Side-chain choices for a minibinder against SPP1 gp17

The surface this binder covers on gp17, the tail completion protein of Bacillus phage SPP1, consists of one face of a helix, the loop after it and a neighbouring stretch of strand. The binder has 83 residues and lays two helices across that site. All structures and binding effects described here are computed, not measured.

Target sequence: MTWKLASRALQKATVENLESYQPLMEMVNQVTESPGKDDPYPYVVIGDQSSTPFETKSSFGENITMDFHVWGGTTRAEAQDISSRVLEALTYKPLMFEGFTFVAKKLVLAQVITDTDGVTKHGIIKVRFTINNN

Starting binder: SEGGKLTEEELDAALDRDWQEFLQSIMAINEAADKAIAAVDAAAGQMSEEEVKRRQEEAQEKASRQFSAARADMMRKRRRYRQ

This is the structural model for those sequences.
């Protein structure tokens, strides 16, 4: 069997959860890995991942930290609103993906900052997912 | 209530405070959900696969409702800033 990376499966599952959650999608134009230069705000960007493997006597798995970036809105309130919907979207239904069992997720960071342009609000969300290889 | 407009700095501070309270709430909700899932896993040998799945779905659904309630609390506090 070809090695199947948990990070790819997790990314697909999280994107599905985000895009299927209408309260979020009513507030953003897209969820993407690669926004275009002129794509209209607001949108959510799926950022980098990092992975740390772990083993127990009976299992093997990974801790994967994923970044989610909320771009858009000229107000802190709007960026917080979108960011809270991202967090809900990751929780409202199970993350289901082939070959792996979801164990836990932990919020590492969620903050809103003003971008270097002094106007655009940027939400930064980091979540660590714990996943077992069955 | 009347004439209670906030400066931009005061609004940002209030939004940040409410945001931090929200984050504290959802971290507690996540911890409780993780514990519930761990309890189901610890008992999995004593129940059917269908029962394991059902209990895991119940834990997820509870966490989802609690997240929604925590967000609603934050949004309710935010209404005070519309004056």
């Amino acid at each position: 069997m070809t090695w199947k990376l948990a990070s790819r499966a997790l990314q697909k599952a999280t994107v599905e959860n985000l895009e299927s959650y209408q309260p979020l999608m009513e507030m953003v134009n897209q969820v993407t890995e690669s926004p275009g230069k002129d794509d209209p705000y607001p949108y959510v960007v799926i950022g980098d991942q990092s992975s740390t493997p772990f083993e127990t006597k009976s299992s093997f798995g990974e801790n994967i930290t994923m970044d989610f970036h909320v771009w858009g809105g000229t107000t802190r309130a709007e960026a917080q609103d979108i960011s809270s919907r991202v967090l809900e979207a990751l929780t409202y239904k199970p993350l289901m993906f082939e070959g792996f069992t979801f164990v836990a997720k932990k919020l590492v960071l969620a903050q809103v900052i003003t971008d270097t342009d002094g106007v655009t609000k940027h939400g930064i969300i980091k979540v660590r997912f714990t996943i077992n290889n069955n | 209530s009347e004439g209670g407009k906030l400066t931009e700095e005061e609004l940002d501070a209030a939004l940040d405070r409410d945001w931090q309270e929200f984050l504290q709430s959802i971290m507690a909700i996540n911890e409780a959900a993780d514990k519930a899932i761990a309890a189901v896993d610890a008992a999995a040998g004593q129940m059917s696969e269908e029962e394991v799945k059902r209990r895991q779905e119940e834990a997820q659904e509870k966490a989802s409702r609690q997240f929604s309630a925590a967000r609603a609390d934050m949004m309710r506090k935010r209404r005070r800033y519309r004056q």

The first design combines Arg71Leu and Met74Gln in the binder's second helix, and it ties with the start in silico. Arg71 hydrogen-bonds to target Ser84 but sits near the like-charged Arg85, whereas leucine rests against target Leu87 and Glu88. Position 74 hardly participates either way. The binder shifts and its Asp12 loses a salt bridge to target Arg76, so gains and losses may cancel. The start remains the working design.

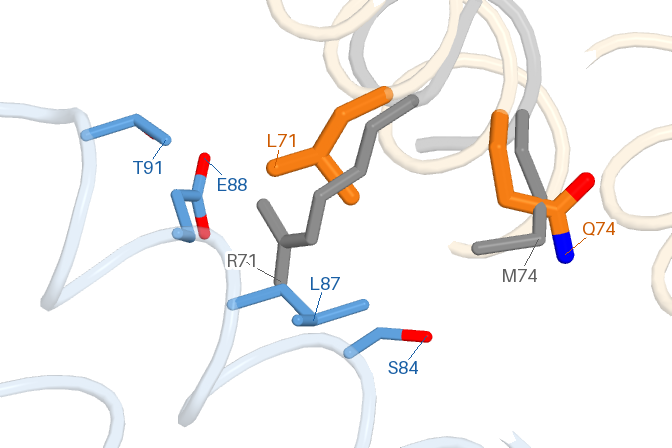
Arg71Leu and Met74Gln near target Ser84, Leu87 and Glu88, with the old binder laid onto the new pose, old side chains gray, new ones orange and target residues blue. Here and below, any dashes link polar atoms that lie close in one sampled model; the description keeps to bonds found in a majority of the models.

Gln60His with Phe67Lys underperforms the working design in silico. Gln60 hydrogen-bonds to the backbone of target Thr91, and Phe67 covers target Leu87, Glu88 and Thr91. After the swaps the binder sits differently, with His60 free and Lys67 paired with target Glu19. A charge probably suits that partly nonpolar patch poorly, though either swap could be responsible.

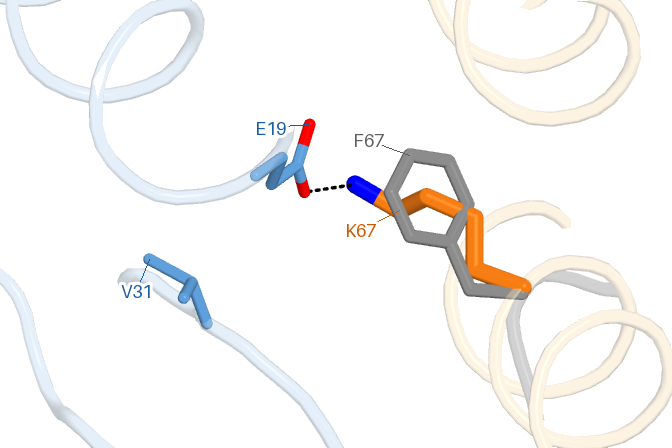
Phe67Lys beside target Glu19 and Val31, with the old binder overlaid on the new pose.

Phe22Thr plus Met75Arg makes no appreciable difference to the prediction. Threonine gives up the ring's contact with target Ser84, while position 75 leaves target Asp81 and brings a positive charge near Arg85. The binder shifts, and new contacts from its Trp19 may compensate. Neither swap is kept.

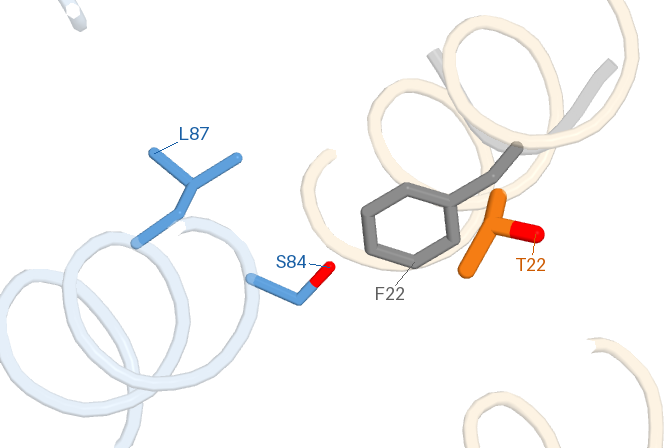
Phe22Thr with target Ser84 and Leu87.

Asp12Glu, Trp19Phe and Asp34Glu, all in the first helix, together slightly outperform the working design in silico. Glu12 keeps the salt bridge to target Arg76 and adds one to Lys121, and Glu34 reaches the backbone of target Lys105, both plausibly through their extra length. Phe19 stays against target Gln80 and Ala110, although it cannot make tryptophan's hydrogen bond to the Ala110 backbone. Binder Asp16 and Asn30 also gain hydrogen bonds. The credit cannot be divided, and all three swaps enter the working design.

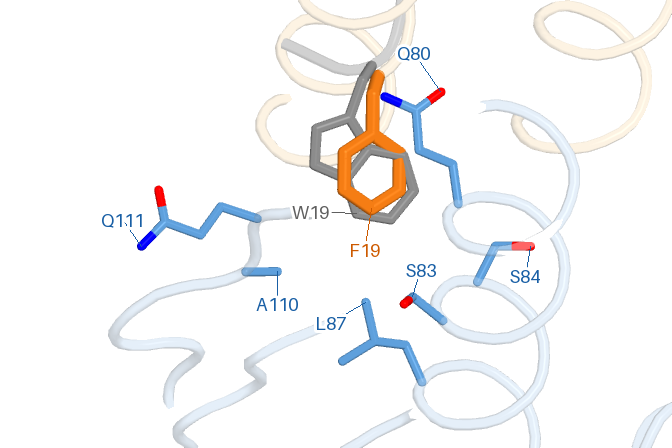
Trp19Phe among target Gln80, Ser83, Ser84 and Ala110.

With Asp16Tyr and Arg78Asn, the design slightly underperforms in silico. Asp16 forms a salt bridge with target Arg76 and a hydrogen bond with Gln80, while tyrosine only grazes them. Asn78 drops arginine's contacts with target Ala77, Gln80 and Asp81. Losing the acid beside Arg76 is a plausible cost, but this pair does not isolate it.

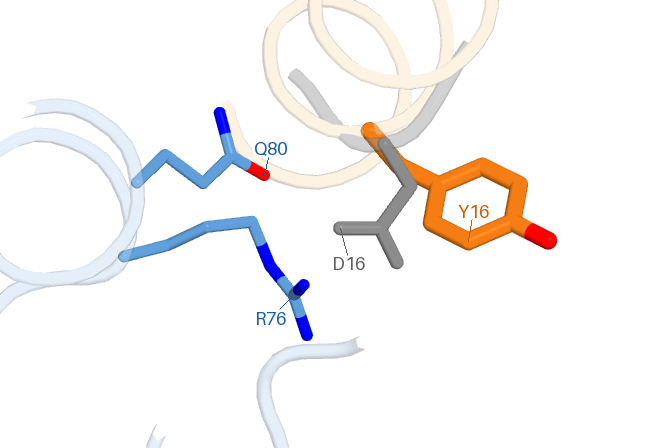
Asp16Tyr next to target Arg76 and Gln80.

The pairing of Asp16Leu and Ser68Tyr underperforms by a wide margin in silico. The binder cannot be placed reliably, so its new contacts are unknown. Leucine cannot reproduce the polar bonds of Asp16, and tyrosine may crowd a spot where the small Ser68 just brushes target Glu88.

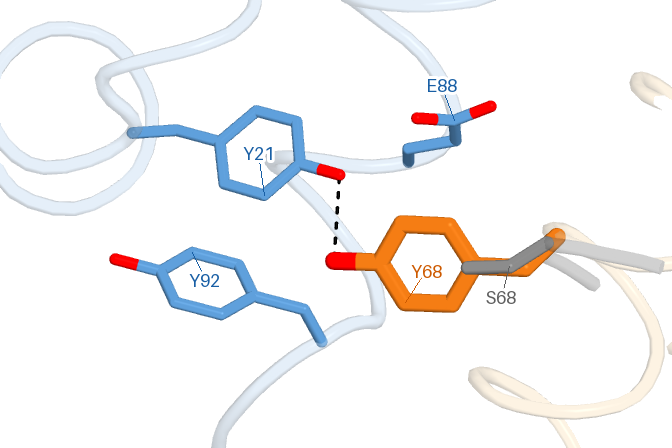
Ser68Tyr with target Tyr21, Glu88 and Tyr92.

Ala38Arg together with Phe67Val heavily underperforms in silico, leaving no dependable binding mode. Ala38 has no lasting contact with the target, whereas Phe67 lies over target Leu87, Glu88 and Thr91. Removing the ring with nothing to take its place may leave that patch poorly covered.

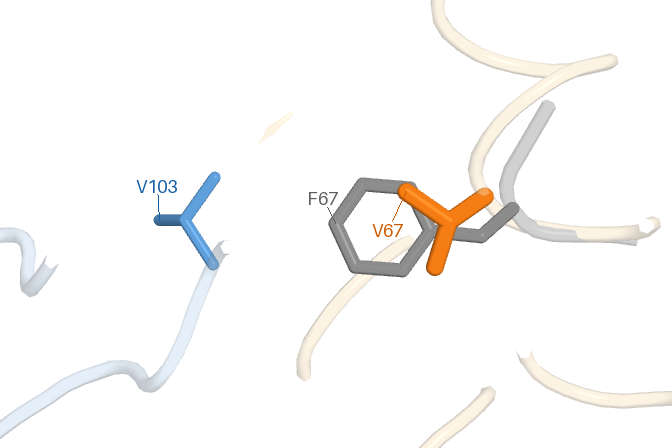
Phe67Val and target Val103, with the old binder superimposed on the new pose.

A design carrying Phe19Asn and Arg71Gln also underperforms severely in silico, and its placement is uncertain. Asparagine is small and polar where the ring fits against target Gln80 and Ala110, and glutamine shortens a side chain that lies along target Ser84 and Arg85. Lost nonpolar packing is a reasonable suspect, but the two effects cannot be separated.

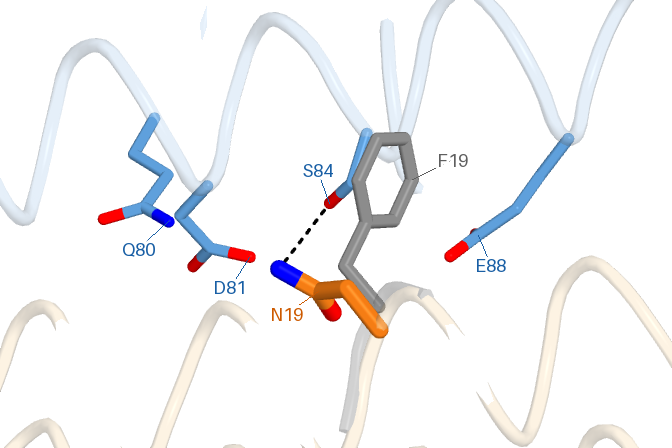
Phe19Asn near target Gln80, Asp81, Ser84 and Glu88, with the old binder laid over the new pose.

Ala38Arg alone comes out level with the working design in silico and is not kept. Neither side chain holds a contact with the target. This points to Phe67Val as the damaging half of the earlier pair, in that sequence context.

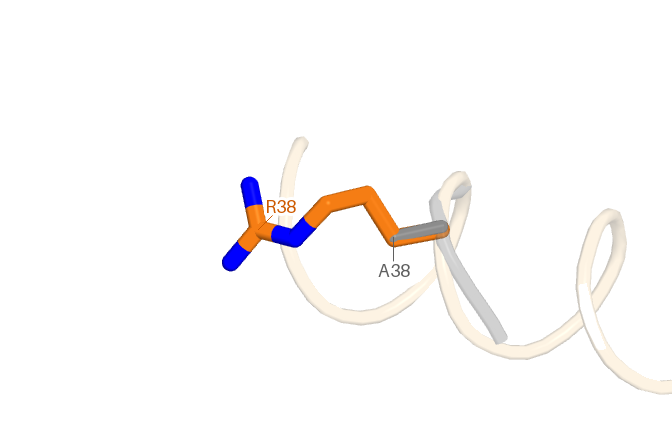
Ala38Arg, with no target residue near enough to draw.

Swapping in Asn30Thr and Ser64Gly gives a design that underperforms in silico. Asn30 hydrogen-bonds to both the backbone and the side chain of target Lys105, while threonine touches that residue without bonding to it. Position 64 only skims the target near Tyr92 before and after. The missing amide could explain the drop, as could glycine's tendency to loosen a helix.

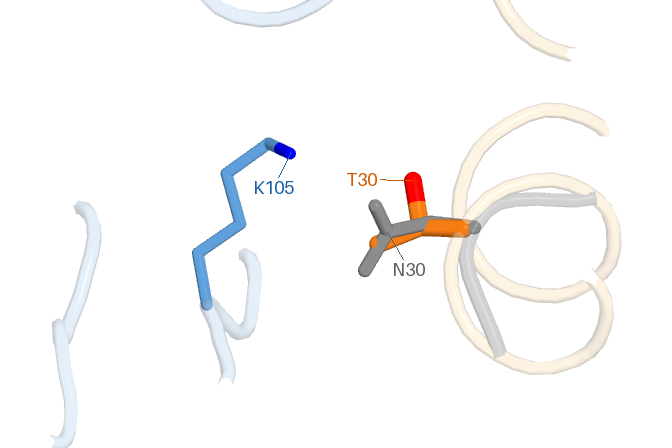
Asn30Thr beside target Lys105.

Phe67Val with Met75Arg underperforms sharply in silico, and no trustworthy arrangement emerges. The swaps remove the ring over target Leu87 and the methionine against target Asp81. Met75Arg is tolerated alongside Phe22Thr in the starting binder, so suspicion again falls mainly on the unreplaced ring.

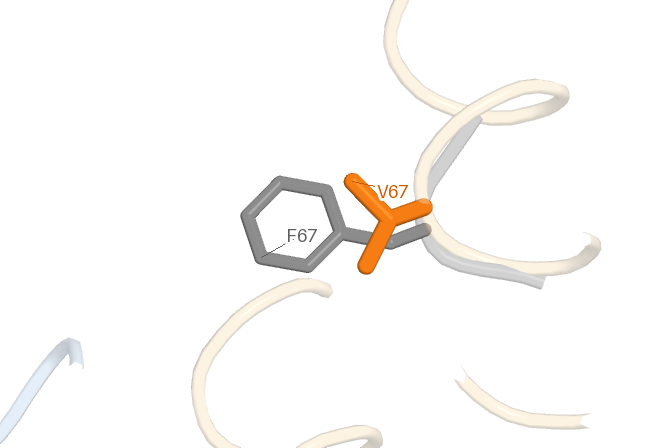
Phe67Val, with the old binder overlaid on the new pose and no target residue within drawing range.

The combination of Asn30Thr, Ala38Arg and Ser64Gly underperforms the working design in silico. Arg38 now touches target Val103, but Thr30 scarcely meets Lys105 and Gly64 stays marginal. Binder Glu34 loses its bond to the Lys105 backbone, and binder Ile26 and Met27 come away from target Leu87 and Leu107. The added contact apparently cannot make up for these losses.

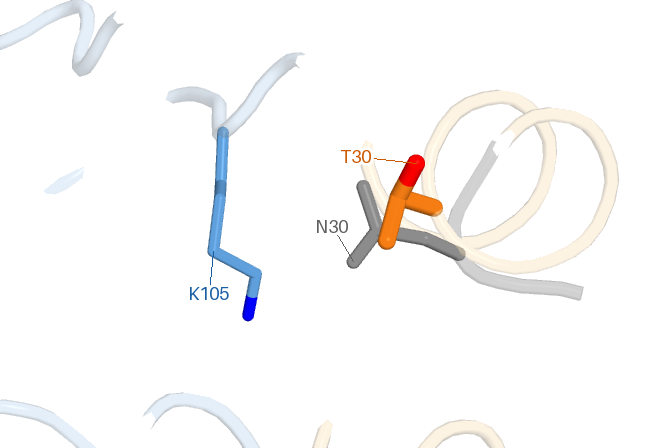
Asn30Thr and target Lys105 in the three-swap design.

Arg78Ala, on its own, outperforms in silico and becomes part of the working design. Arginine hydrogen-bonds to target Ala77 and Gln80 and forms a salt bridge with Asp81, whereas alanine only just reaches Ala77, so the local contacts do not explain the gain. Elsewhere, binder Leu15 gains a backbone hydrogen bond to target Gln80, Met75 meets target Ala77, and Arg71 meets target Glu88. A small, helix-favoring residue may let its neighbours settle, and arginine's bonds may not repay the cost of immobilizing it and stripping away its water.

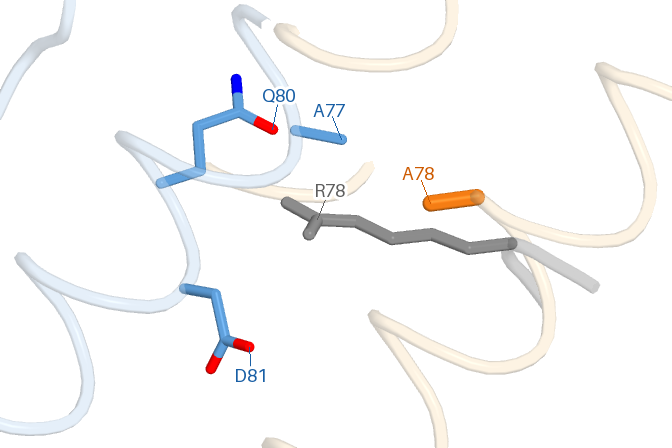
Arg78Ala facing target Ala77, Gln80 and Asp81.

Ser1Asn leaves the computed result essentially unchanged and is not carried forward. This residue sits in the loop at the binder's N terminus, and neither version engages the target.

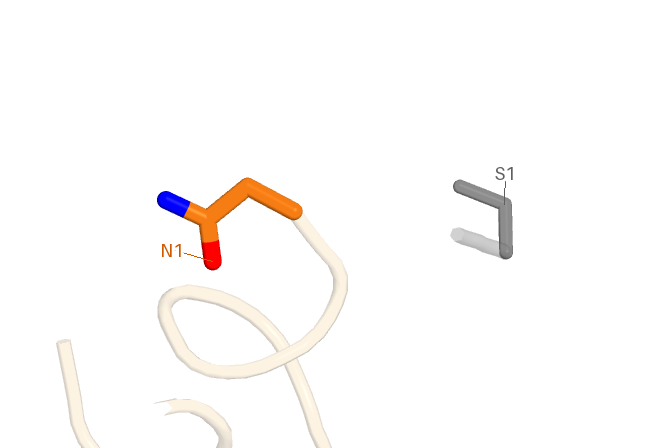
Ser1Asn, with the old binder superimposed on the new pose and no target residue close enough to show.

Ile26Phe with Phe67Val slightly outperforms in silico, and both swaps join the working design. Val67 retains only the contact with target Glu88, but Phe26 spans target Leu87 and Leu107, where isoleucine reaches just Leu87. The likely reading is that a ring on the first helix takes over the job of the ring on the second. Ala78 is also present now, so the contrast with the earlier Val67 designs cannot be assigned to Phe26 with certainty.

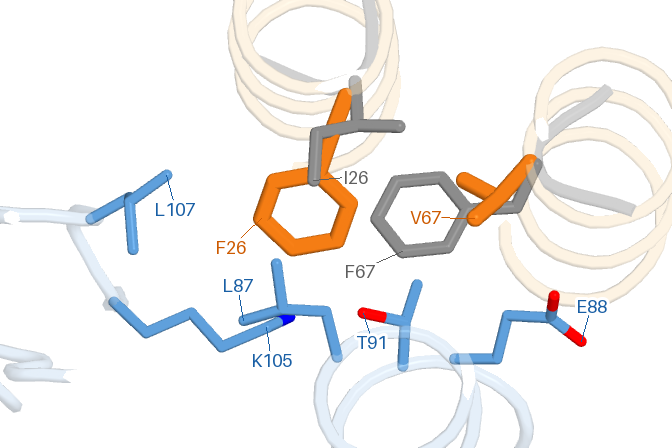
Ile26Phe and Phe67Val around target Leu87, Glu88, Thr91 and Leu107.

Phe19Asn and Phe22Gln together underperform drastically in silico, with no reliable position for the binder. In the working design, Phe19 nestles among target Gln80, Ser83, Ala110 and Gln111, and Phe22 leans on target Ser84. Two polar amides probably cannot supply the broad, water-excluding surface of those rings.

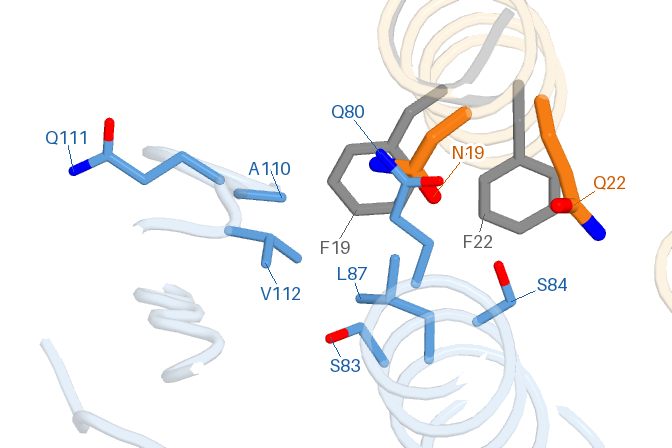
Phe19Asn and Phe22Gln with target Gln80, Ser83, Ser84, Ala110 and Gln111.

The design with Phe26Gly, Met27Phe and Ser68Asn underperforms in silico. Glycine abandons target Leu87 and Leu107. Phe27 keeps methionine's contact with Leu107 and adds target Lys106, and Asn68 bonds to target Tyr21, but binder Asn30 loses its hold on target Lys105. A ring at 27 seems no substitute for one at 26, though the swaps are not tested separately.

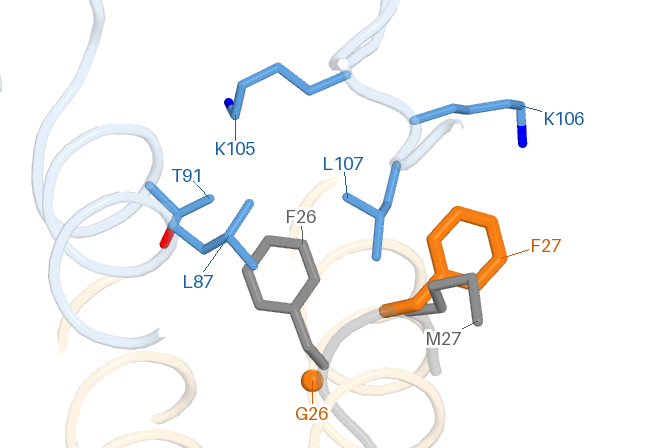
Phe26Gly and Met27Phe near target Leu87, Lys105, Lys106 and Leu107.

Phe19Leu, Ala63Leu and Arg71Tyr as a set underperform very strongly in silico, and the modelled complex is too uncertain to read. Leucine offers less surface than Phe19, position 63 gains bulk close to target Thr91, and tyrosine cannot form the salt bridges Arg71 now makes with target Asp81 and Glu88. Any of these could contribute.

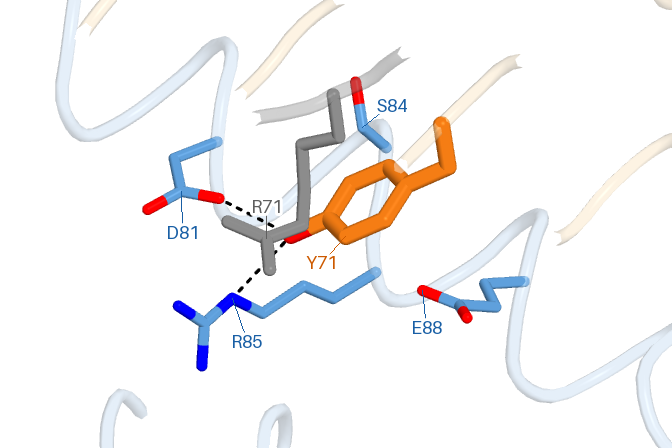
Arg71Tyr among target Asp81, Ser84, Arg85 and Glu88.

The best design of the series carries Asp12Glu, Trp19Phe, Ile26Phe, Asp34Glu, Phe67Val and Arg78Ala. It far outperforms the start in silico, and its interface is predicted with confidence.

Final binder: SEGGKLTEEELEAALDRDFQEFLQSFMAINEAAEKAIAAVDAAAGQMSEEEVKRRQEEAQEKASRQVSAARADMMRKARRYRQ

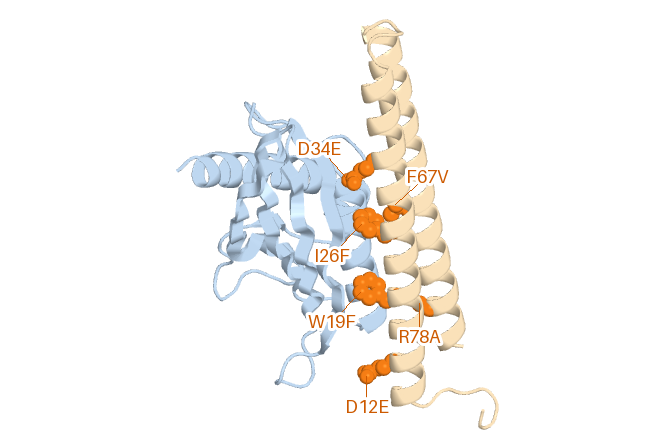
The whole final complex, with the target pale blue, the binder pale orange and side chains that differ from the start as orange spheres.

For this target, the predictions favor an aromatic core along the seam between its helix and strand. That means phenylalanine at binder position 19, against target Gln80 and Ala110, and a ring over target Leu87, supplied from position 26 in the best design or otherwise from 67. Binder Leu23 and Met27 extend this nonpolar surface over target Leu107.

Around that core, the favored designs place acids at 12 and 16 facing target Arg76, with Asn30 and Glu34 hydrogen-bonding to target Lys105. On the second helix they keep Gln60 at the backbone of target Thr91 and Arg71 between target Asp81 and Glu88, and they prefer alanine to arginine at 78. Most of these preferences rest on combined swaps, so the one at 78 is the most clearly established.

The predictions argue against small polar residues at 19, uncharged bulky ones at 16, glycine in the contacting helices, and leaving target Leu87 without a ring from either helix.